A tyrosine on one of the strands of this bacterial lipoprotein is the most distinctive residue of the site, a lone aromatic ring among glycines and a mix of polar and aliphatic side chains. The binder was a nanobody, numbered here sequentially along its chain, as is the target. Every structure and outcome below was computed, so binding was predicted from a modelled interface and never measured.

Target sequence: MLLAGCAKNNVTILNSGTNEWSQIQLNGGGQQFKIDGLKGGDSKGFSFKSKKEDGGVITGNLDGKEIKSEIGYFTPNIGNNIKIILDDQGGIEIKNLPVK

Starting nanobody: EVQLVESGGGLVQAGGSLRLSCAASGSIKNALGVGWYRQAPGKQRVVVASINAENQPGYSNSVKGRFTISRDNAKNTVYLQMNSLKPEDTAVYYCWLYYPGKKKYWGQGTQVTVSS

Structure prediction before any mutation:
Amino acid sequence: MLLAGCAKNNVTILNSGTNEWSQIQLNGGGQQFKIDGLKGGDSKGFSFKSKKEDGGVITGNLDGKEIKSEIGYFTPNIGNNIKIILDDQGGIEIKNLPVK
Amino acid sequence: EVQLVESGGGLVQAGGSLRLSCAASGSIKNALGVGWYRQAPGKQRVVVASINAENQPGYSNSVKGRFTISRDNAKNTVYLQMNSLKPEDTAVYYCWLYYPGKKKYWGQGTQVTVSS
């Protein structure tokens, strides 16, 4: 049975700093997610299936500056397991974790 | 501009093995993803194997346990070891690279035909 649990993406966004990031938008695989604000120390996770092949992108705002990073390539047949770490200097670190 | 050339396809009996190679004209080290997709006659292309930026492989359910993707950054080459081949694996196989800046490249493909 190939229906349950196959090819899901898991993306977790962690604000590792103290300053709030706002207007966070995550795009990948034809899916879009938004976070209005993410306070320091908080995290938010998304689990989803890709609808199409697409490069993934995160954007967000820190202290009035819009910051963007590419987060990898999404496909319907293969899931991703990604941790995105935001900091107080506008850094966006992408950690790819083992794919189940 | 990165050019990709696949090789290693051919005709093989079911249960057999093939090893595909994909030579890139430039560095693959900074790719956000590398992988293989295949397109069978009359079907949409599907990605069957990939390696992410941390060198972690991923596989579609249809090939998991039978196919192994790898890469050699020094040779700018991506490989697909295909074991326990089935007639359903018959397709043109293409490697692809995806770089920062939404730059995606793929080659002309190599035919794999698995006879019963």

In the starting model, the binder's CDR3 gathered Trp96, Tyr98 and Lys104 around that tyrosine, the target's Tyr73, while the backbone of binder Gly101 hydrogen-bonded to target Glu70. CDR2 met target Asn96 and Leu97, and framework Val47 rested against target Thr75 and Ile78. Each round mutated the current lead, the best design to that point, and mutations were carried forward only when they improved on it.

## Round 1: CDR2 position 56

Gln56→Tyr was predicted to be helpful. The binder's glutamine had lain against target Asn96 and Leu97 and hydrogen-bonded to the Asn96 backbone. Tyrosine gave up that bond but extended the contact to target Pro98. Aromatic rings sit well against proline and leucine, so the broader nonpolar contact probably outweighed the loss. This variant became the current lead.

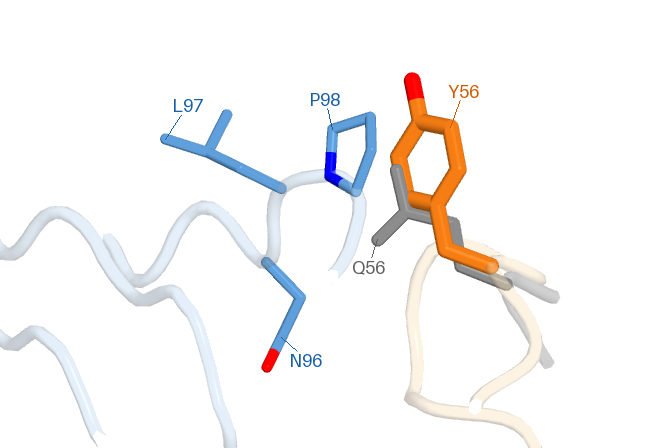
Gln56→Tyr beside target Asn96, Leu97 and Pro98, with the old side chain in gray, the new one in orange and target residues in blue. These views use one predicted model apiece and draw its polar contacts as dashes; the text follows the consensus of the predictions, so the two can differ.

## Round 2: positions 56, 96 and 101

Tyr56→Thr + Trp96→Asn + Gly101→Thr gave a far poorer predicted binder, with no dependable placement on the target. The mutations removed the rings that had met target Pro98 and Tyr73, and put a branched side chain on the glycine bonded to target Glu70. Any of these could have been responsible.

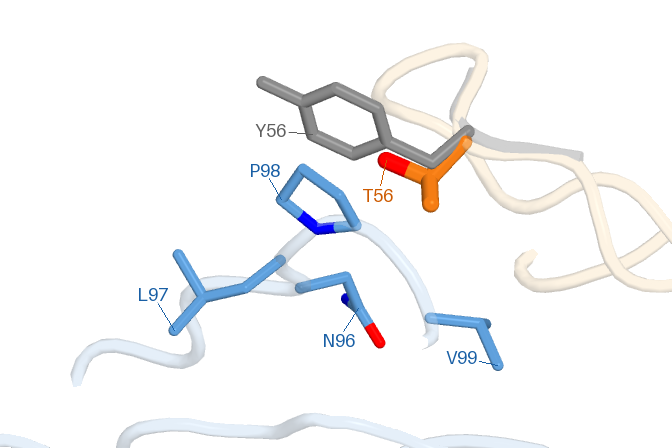
Tyr56→Thr, laid onto the earlier design's pose, near target Asn96, Leu97, Pro98 and Val99.

## Round 3: positions 34, 53 and 56

Val34→Leu + Ala53→Ser + Tyr56→Val was predicted to be harmful. Binder position 34, in CDR1, made no consistent target contact either way, and position 53 only grazed target Asn96 before and after. Val56 kept target Leu97 and Pro98 but lost Asn96. That made the smaller side chain at 56 a suspect, though this round could not separate it from the others.

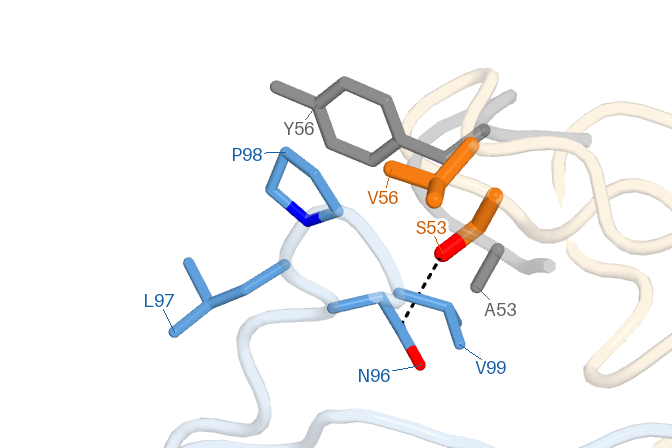
Tyr56→Val and Ala53→Ser with target Asn96, Leu97, Pro98 and Val99.

## Round 4: CDR2 position 54

With Glu54→His alone, predicted binding fell sharply. The glutamate had rested against target Asn96, whereas histidine met target Ile94. Other contacts shifted too. Binder Asn52 traded packing on the target's Asn96 for a hydrogen bond, and binder Tyr98 gained a contact with the target's Asp54 and a bond to its Gly55 backbone. However, the backbone bonds from binder Val47 to target Asn77 and from binder Gly101 to target Glu70 disappeared. The ring seems to have unsettled the fit well beyond its own position.

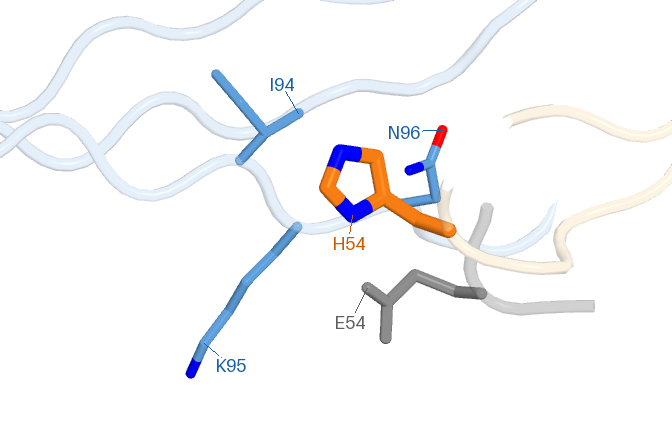
Glu54→His beside target Ile94, Lys95 and Asn96.

## Round 5: positions 32, 58 and 99

Leu32→Tyr + Gly58→Asn + Tyr99→Phe was predicted to be very harmful, and the complex could not be modelled with confidence. All had been marginal contacts: binder Leu32 near target Glu70 and Gly72, Gly58 near target Ile78, and Tyr99 near target Glu70. Such light contacts did not explain the drop, although added bulk at 32 or 58 may have crowded the interface.

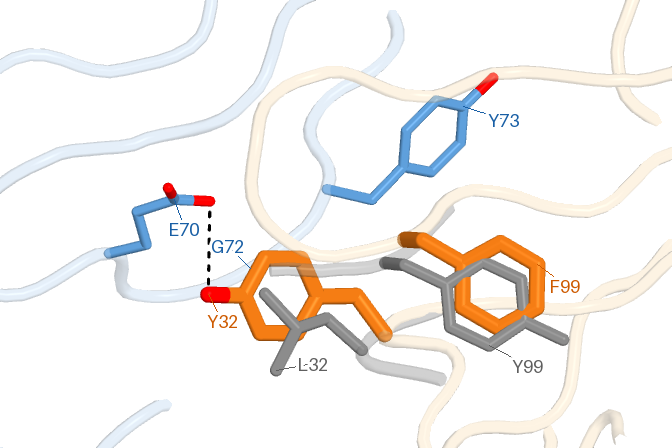
Leu32→Tyr and Tyr99→Phe near target Glu70, Gly72 and Tyr73.

## Round 6: CDR2 position 56

Tyr56→Val by itself made a poorer predicted binder. Here valine touched only target Asn96, losing Leu97 and Pro98. It had kept the opposite end of the patch in round 3, which suggests that a short, branched side chain could not span the whole surface as the ring did. Tyr56 stayed.

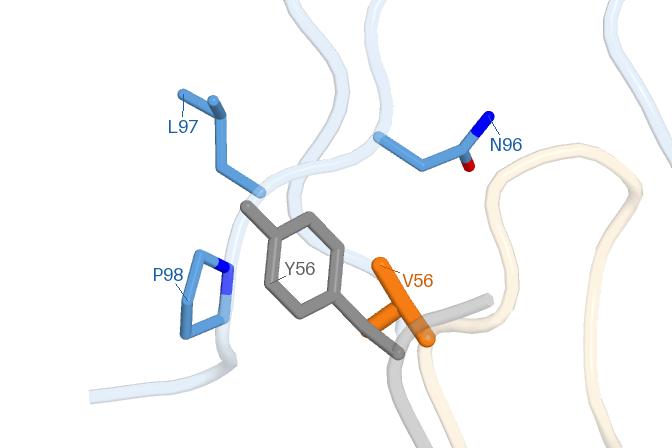
Tyr56→Val against target Asn96, Leu97 and Pro98.

## Round 7: CDR3 positions 98, 99 and 101

A much poorer predicted binder came from Tyr98→Arg + Tyr99→Leu + Gly101→Ala, whose placement was uncertain. The binder's Tyr98 had lain against target Gly55 and Tyr73, and arginine replaced that ring with a flexible, charged chain. The other mutations altered the part of the loop facing target Glu70, so the cause remained ambiguous.

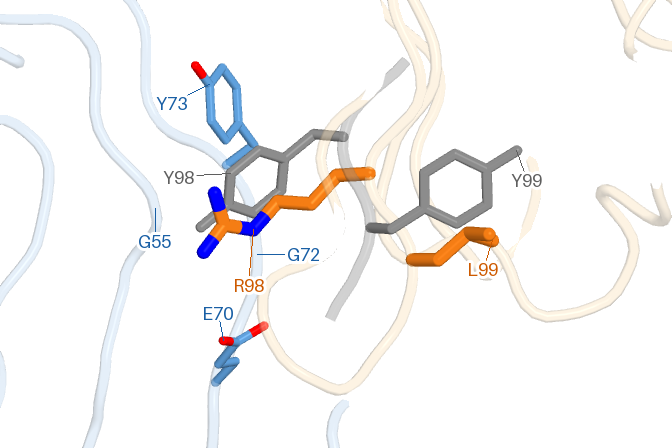
Tyr98→Arg and Tyr99→Leu with target Gly55, Glu70, Gly72 and Tyr73.

## Round 8: positions 56, 58 and 98

Tyr56→Lys + Gly58→Phe + Tyr98→Val was predicted to do great harm, leaving no reliable binding mode. The binder lost its rings against both the target's Leu97–Pro98 patch and its Tyr73, while gaining a bulky one where glycine had skimmed target Ile78. Lost packing and crowding were both plausible causes.

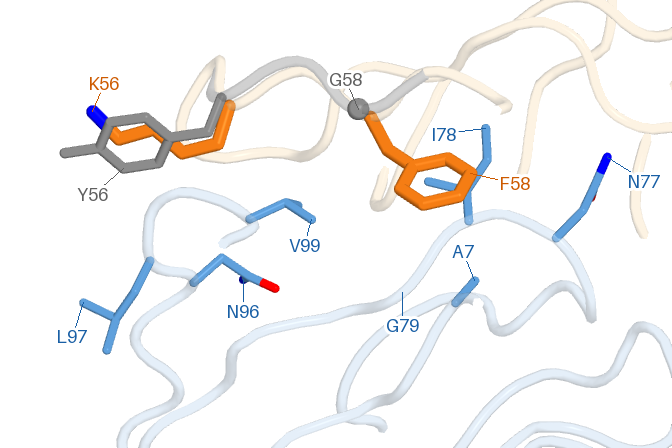
Tyr56→Lys and Gly58→Phe, laid onto the earlier design's pose, among target Ala7, Asn77, Ile78, Gly79, Asn96, Leu97 and Val99.

## Round 9: positions 58, 59 and 96

For Gly58→Trp + Tyr59→Lys + Trp96→Leu, the prediction was far poorer binding and no trustworthy pose. Binder Gly58 and Tyr59 had lightly brushed the target loop around Ile78, where a tryptophan might not have found room. Meanwhile, leucine at binder position 96 offered less flat surface to target Tyr73 than the indole had.

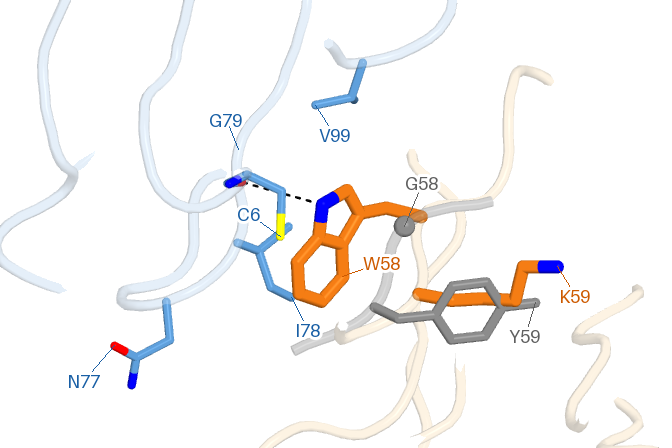
Gly58→Trp and Tyr59→Lys near target Cys6, Asn77, Ile78, Gly79 and Val99.

## Round 10: positions 56, 58 and 101

Tyr56→Ser + Gly58→Leu + Gly101→Glu also proved strongly harmful in the prediction, with no settled pose. Serine was probably too small to cover the target's Asn96–Pro98 stretch, and leucine added bulk near target Ile78. Glu101 would have brought a negative charge close to target Glu70. None of these effects was isolated.

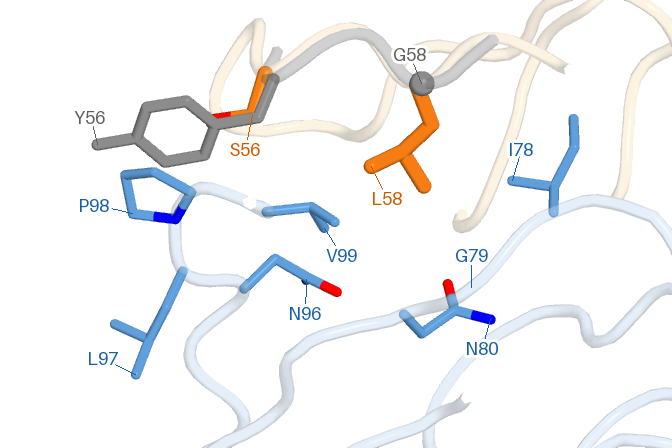
Tyr56→Ser and Gly58→Leu with target Ile78, Gly79, Asn80, Asn96, Leu97, Pro98 and Val99.

## Round 11: CDR3 position 98

Tyr98→Ile was enough to make a far poorer predicted binder, one that could no longer be docked convincingly. Here the loss belonged to a single mutation. The binder's tyrosine had lain against target Gly55 and Tyr73. A glycine leaves its strand's backbone exposed, a surface that likely suits a flat ring better than a branched aliphatic group.

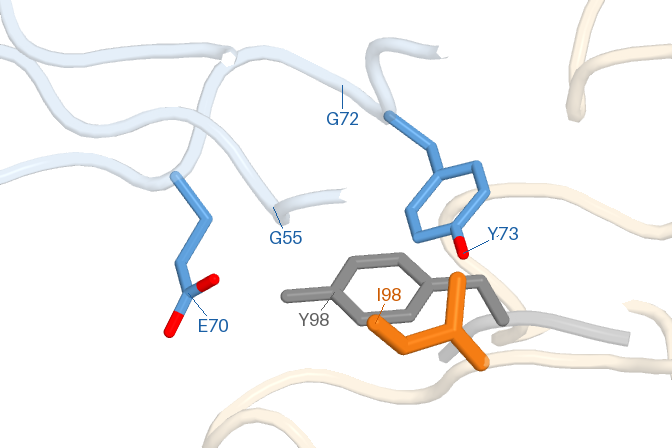
Tyr98→Ile beside target Gly55, Glu70, Gly72 and Tyr73.

## Round 12: CDR3 position 98

Tyr98→Met was likewise predicted to be very harmful, again without a credible pose. Methionine is unbranched and flexible, yet it could not stand in for the ring against target Gly55 and Tyr73. Hydrophobic character alone was apparently insufficient, and the binder kept Tyr98.

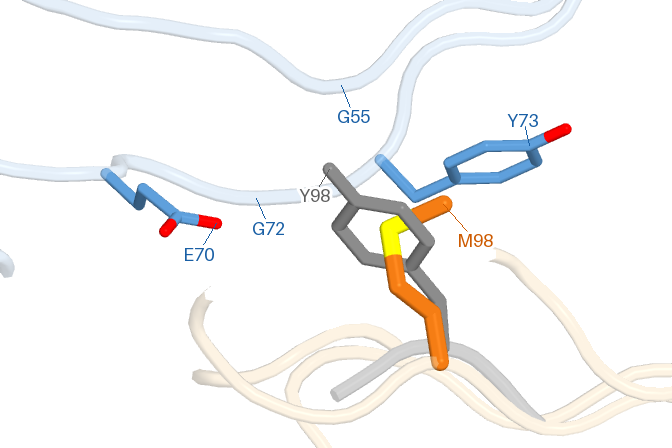
Tyr98→Met, laid onto the earlier design's pose, beside target Gly55, Glu70, Gly72 and Tyr73.

## Round 13: positions 32, 33 and 54

Leu32→Ile + Gly33→Met + Glu54→Asp produced a much better predicted binder. In CDR1, Ile32 settled against target Gly72, which leucine had only grazed, and Met33 reached target Tyr73 from a position with no steady contact before. In CDR2, Asp54 kept the packing against target Asn96 and added hydrogen bonds to its backbone and side chain. The shorter acid presumably held its carboxylate at a more suitable distance. Each mutation improved a contact, so none could take sole credit, and all passed into the new lead.

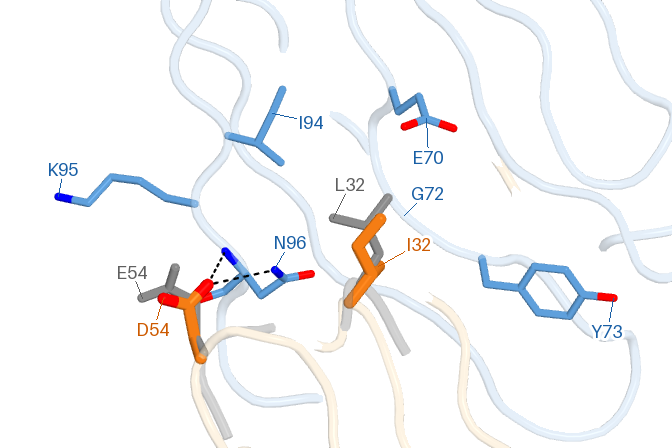
Glu54→Asp and Leu32→Ile with target Glu70, Gly72, Tyr73, Ile94, Lys95 and Asn96.

## Round 14: positions 54, 56 and 98

Asp54→Tyr + Tyr56→Lys + Tyr98→Arg was predicted to be severely harmful, and the binder's placement became unreliable. The set removed the carboxylate bonded to target Asn96 and the rings against target Pro98 and Tyr73. Each position had already been sensitive to a single mutation, so all may have contributed.

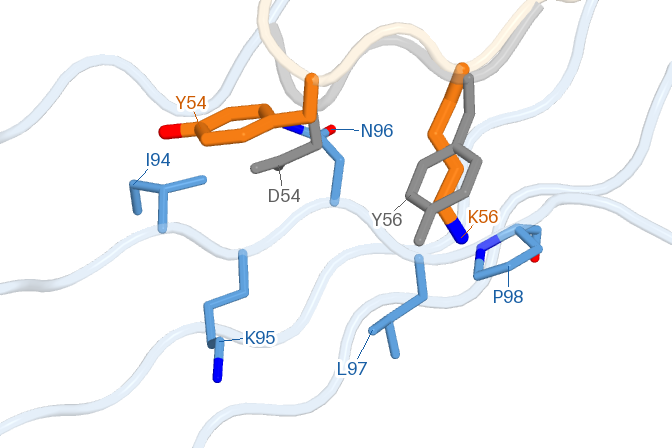
Asp54→Tyr and Tyr56→Lys, laid onto the earlier design's pose, near target Ile94, Lys95, Asn96, Leu97 and Pro98.

## Round 15: CDR2 positions 50, 52 and 56

Ser50→Arg + Asn52→Asp + Tyr56→Trp was predicted to be helpful. Serine had scarcely reached target Ile78, but the long arginine lay against it and hydrogen-bonded to the target's Gly79 backbone and Asn80. Asp52 rested on target Asn96 as asparagine had. Trp56 still covered the target's Asn96–Pro98 stretch and added a hydrogen bond to the Asn96 backbone. The mutations entered the current lead together, their individual shares unknown.

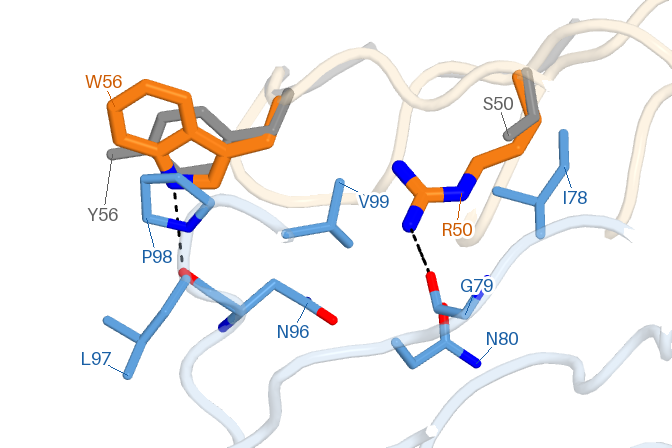
Tyr56→Trp and Ser50→Arg with target Ile78, Gly79, Asn80, Asn96, Leu97, Pro98 and Val99.

## Round 16: CDR2 position 56

Trp56→Phe was predicted to be harmless, scoring about level with the current lead. Phenylalanine lost the hydrogen bond to the target's Asn96 backbone but still covered Asn96, Leu97 and Pro98. As in round 1, aromatic coverage seemed to matter more than that bond, which hints that round 15 owed its gain to something else. With no improvement, Trp56 was retained.

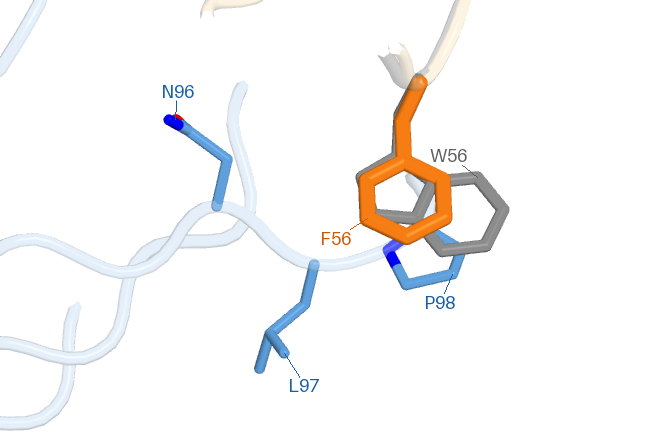
Trp56→Phe against target Asn96, Leu97 and Pro98.

## Round 17: positions 53, 58 and 98

Ala53→Gln + Gly58→Val + Tyr98→Asp yielded a far poorer predicted binder with no well-defined pose. Binder Ala53 had only brushed target Asn96, and Gly58 target Ile78 and Val99. Losing the binder's Tyr98 ring from target Tyr73 could have sufficed, given rounds 11 and 12, though the other mutations may have added to the damage.

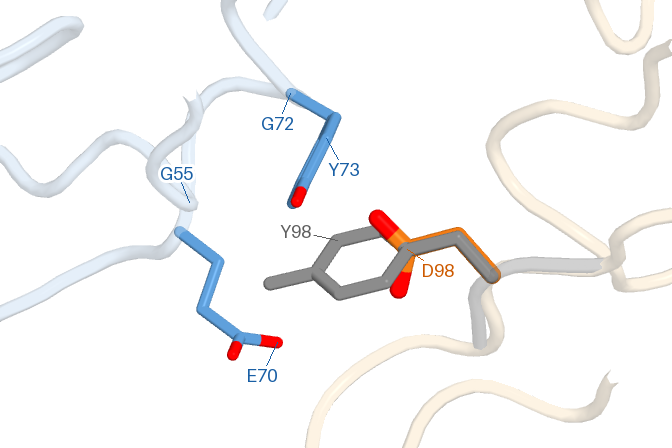
Tyr98→Asp, laid onto the earlier design's pose, near target Gly55, Glu70, Gly72 and Tyr73.

## Round 18: positions 54, 59 and 96

Asp54→Arg + Tyr59→Thr + Trp96→Tyr was predicted to be very harmful. Arg54 still touched target Asn96 but made none of the aspartate's hydrogen bonds, and Thr59 merely skimmed target Ile78. The binder's Tyr96 kept contact with target Tyr73 and even hydrogen-bonded to it. Elsewhere, binder Lys102 lost its backbone bond to target Glu70, and Lys104 its packing against Tyr73. Losing the aspartate was a plausible cause, but it was not tested alone.

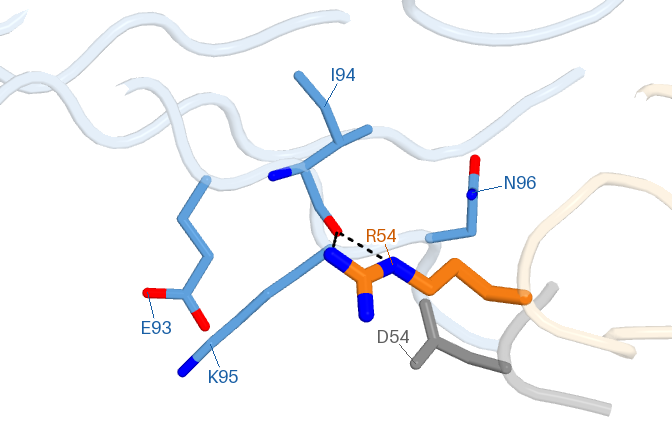
Asp54→Arg beside target Glu93, Ile94, Lys95 and Asn96.

## The resulting design

The best design overall came from round 15 and carried Leu32→Ile + Gly33→Met + Ser50→Arg + Asn52→Asp + Glu54→Asp + Gln56→Trp. It was a far better predicted binder than the starting nanobody, with a confidently modelled interface.

Final nanobody: EVQLVESGGGLVQAGGSLRLSCAASGSIKNAIMVGWYRQAPGKQRVVVARIDADNWPGYSNSVKGRFTISRDNAKNTVYLQMNSLKPEDTAVYYCWLYYPGKKKYWGQGTQVTVSS

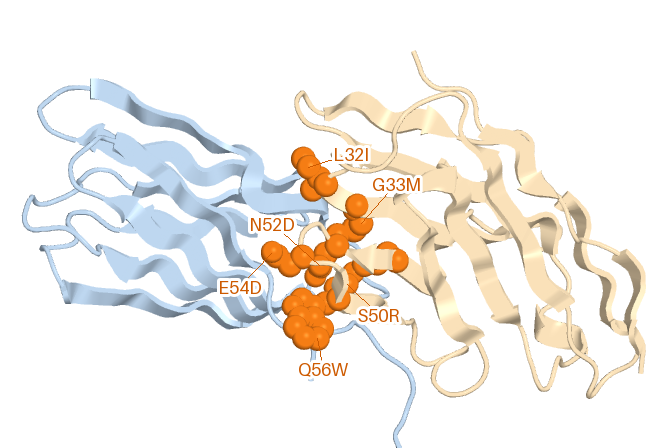
The whole final complex, with the target in pale blue, the binder in pale orange and the side chains that differ from the start as orange spheres.

## What this target wants

The predictions favored enclosing the target's Tyr73 with binder Met33, Trp96, Tyr98 and Lys104, with Ile32 against the neighboring target Gly72. Tyr98 had the clearest support, since neither isoleucine nor methionine could replace it. At the target's Asn96–Pro98 stretch, they favored an aromatic side chain at binder position 56 and a short hydrogen-bonding acid at 54. Arginine at 50 suited the target's Ile78–Asn80 segment, although it, Ile32, Met33, Asp52 and Asp54 were only ever introduced in combinations.

Around these patches, the binder's Gly101 and Lys102 backbones bonded to target Glu70, its framework Tyr37 bonded to target Glu53, and Val47 met the target's Thr75–Ile78 loop.

The predictions argued against giving up the ring at binder position 98, shrinking 56 to valine, or placing histidine, and possibly other bulky residues, at 54. Every variant that replaced binder Gly58, Trp96 or Gly101 also fared badly, but always alongside other mutations, so the case for keeping those residues is more tentative.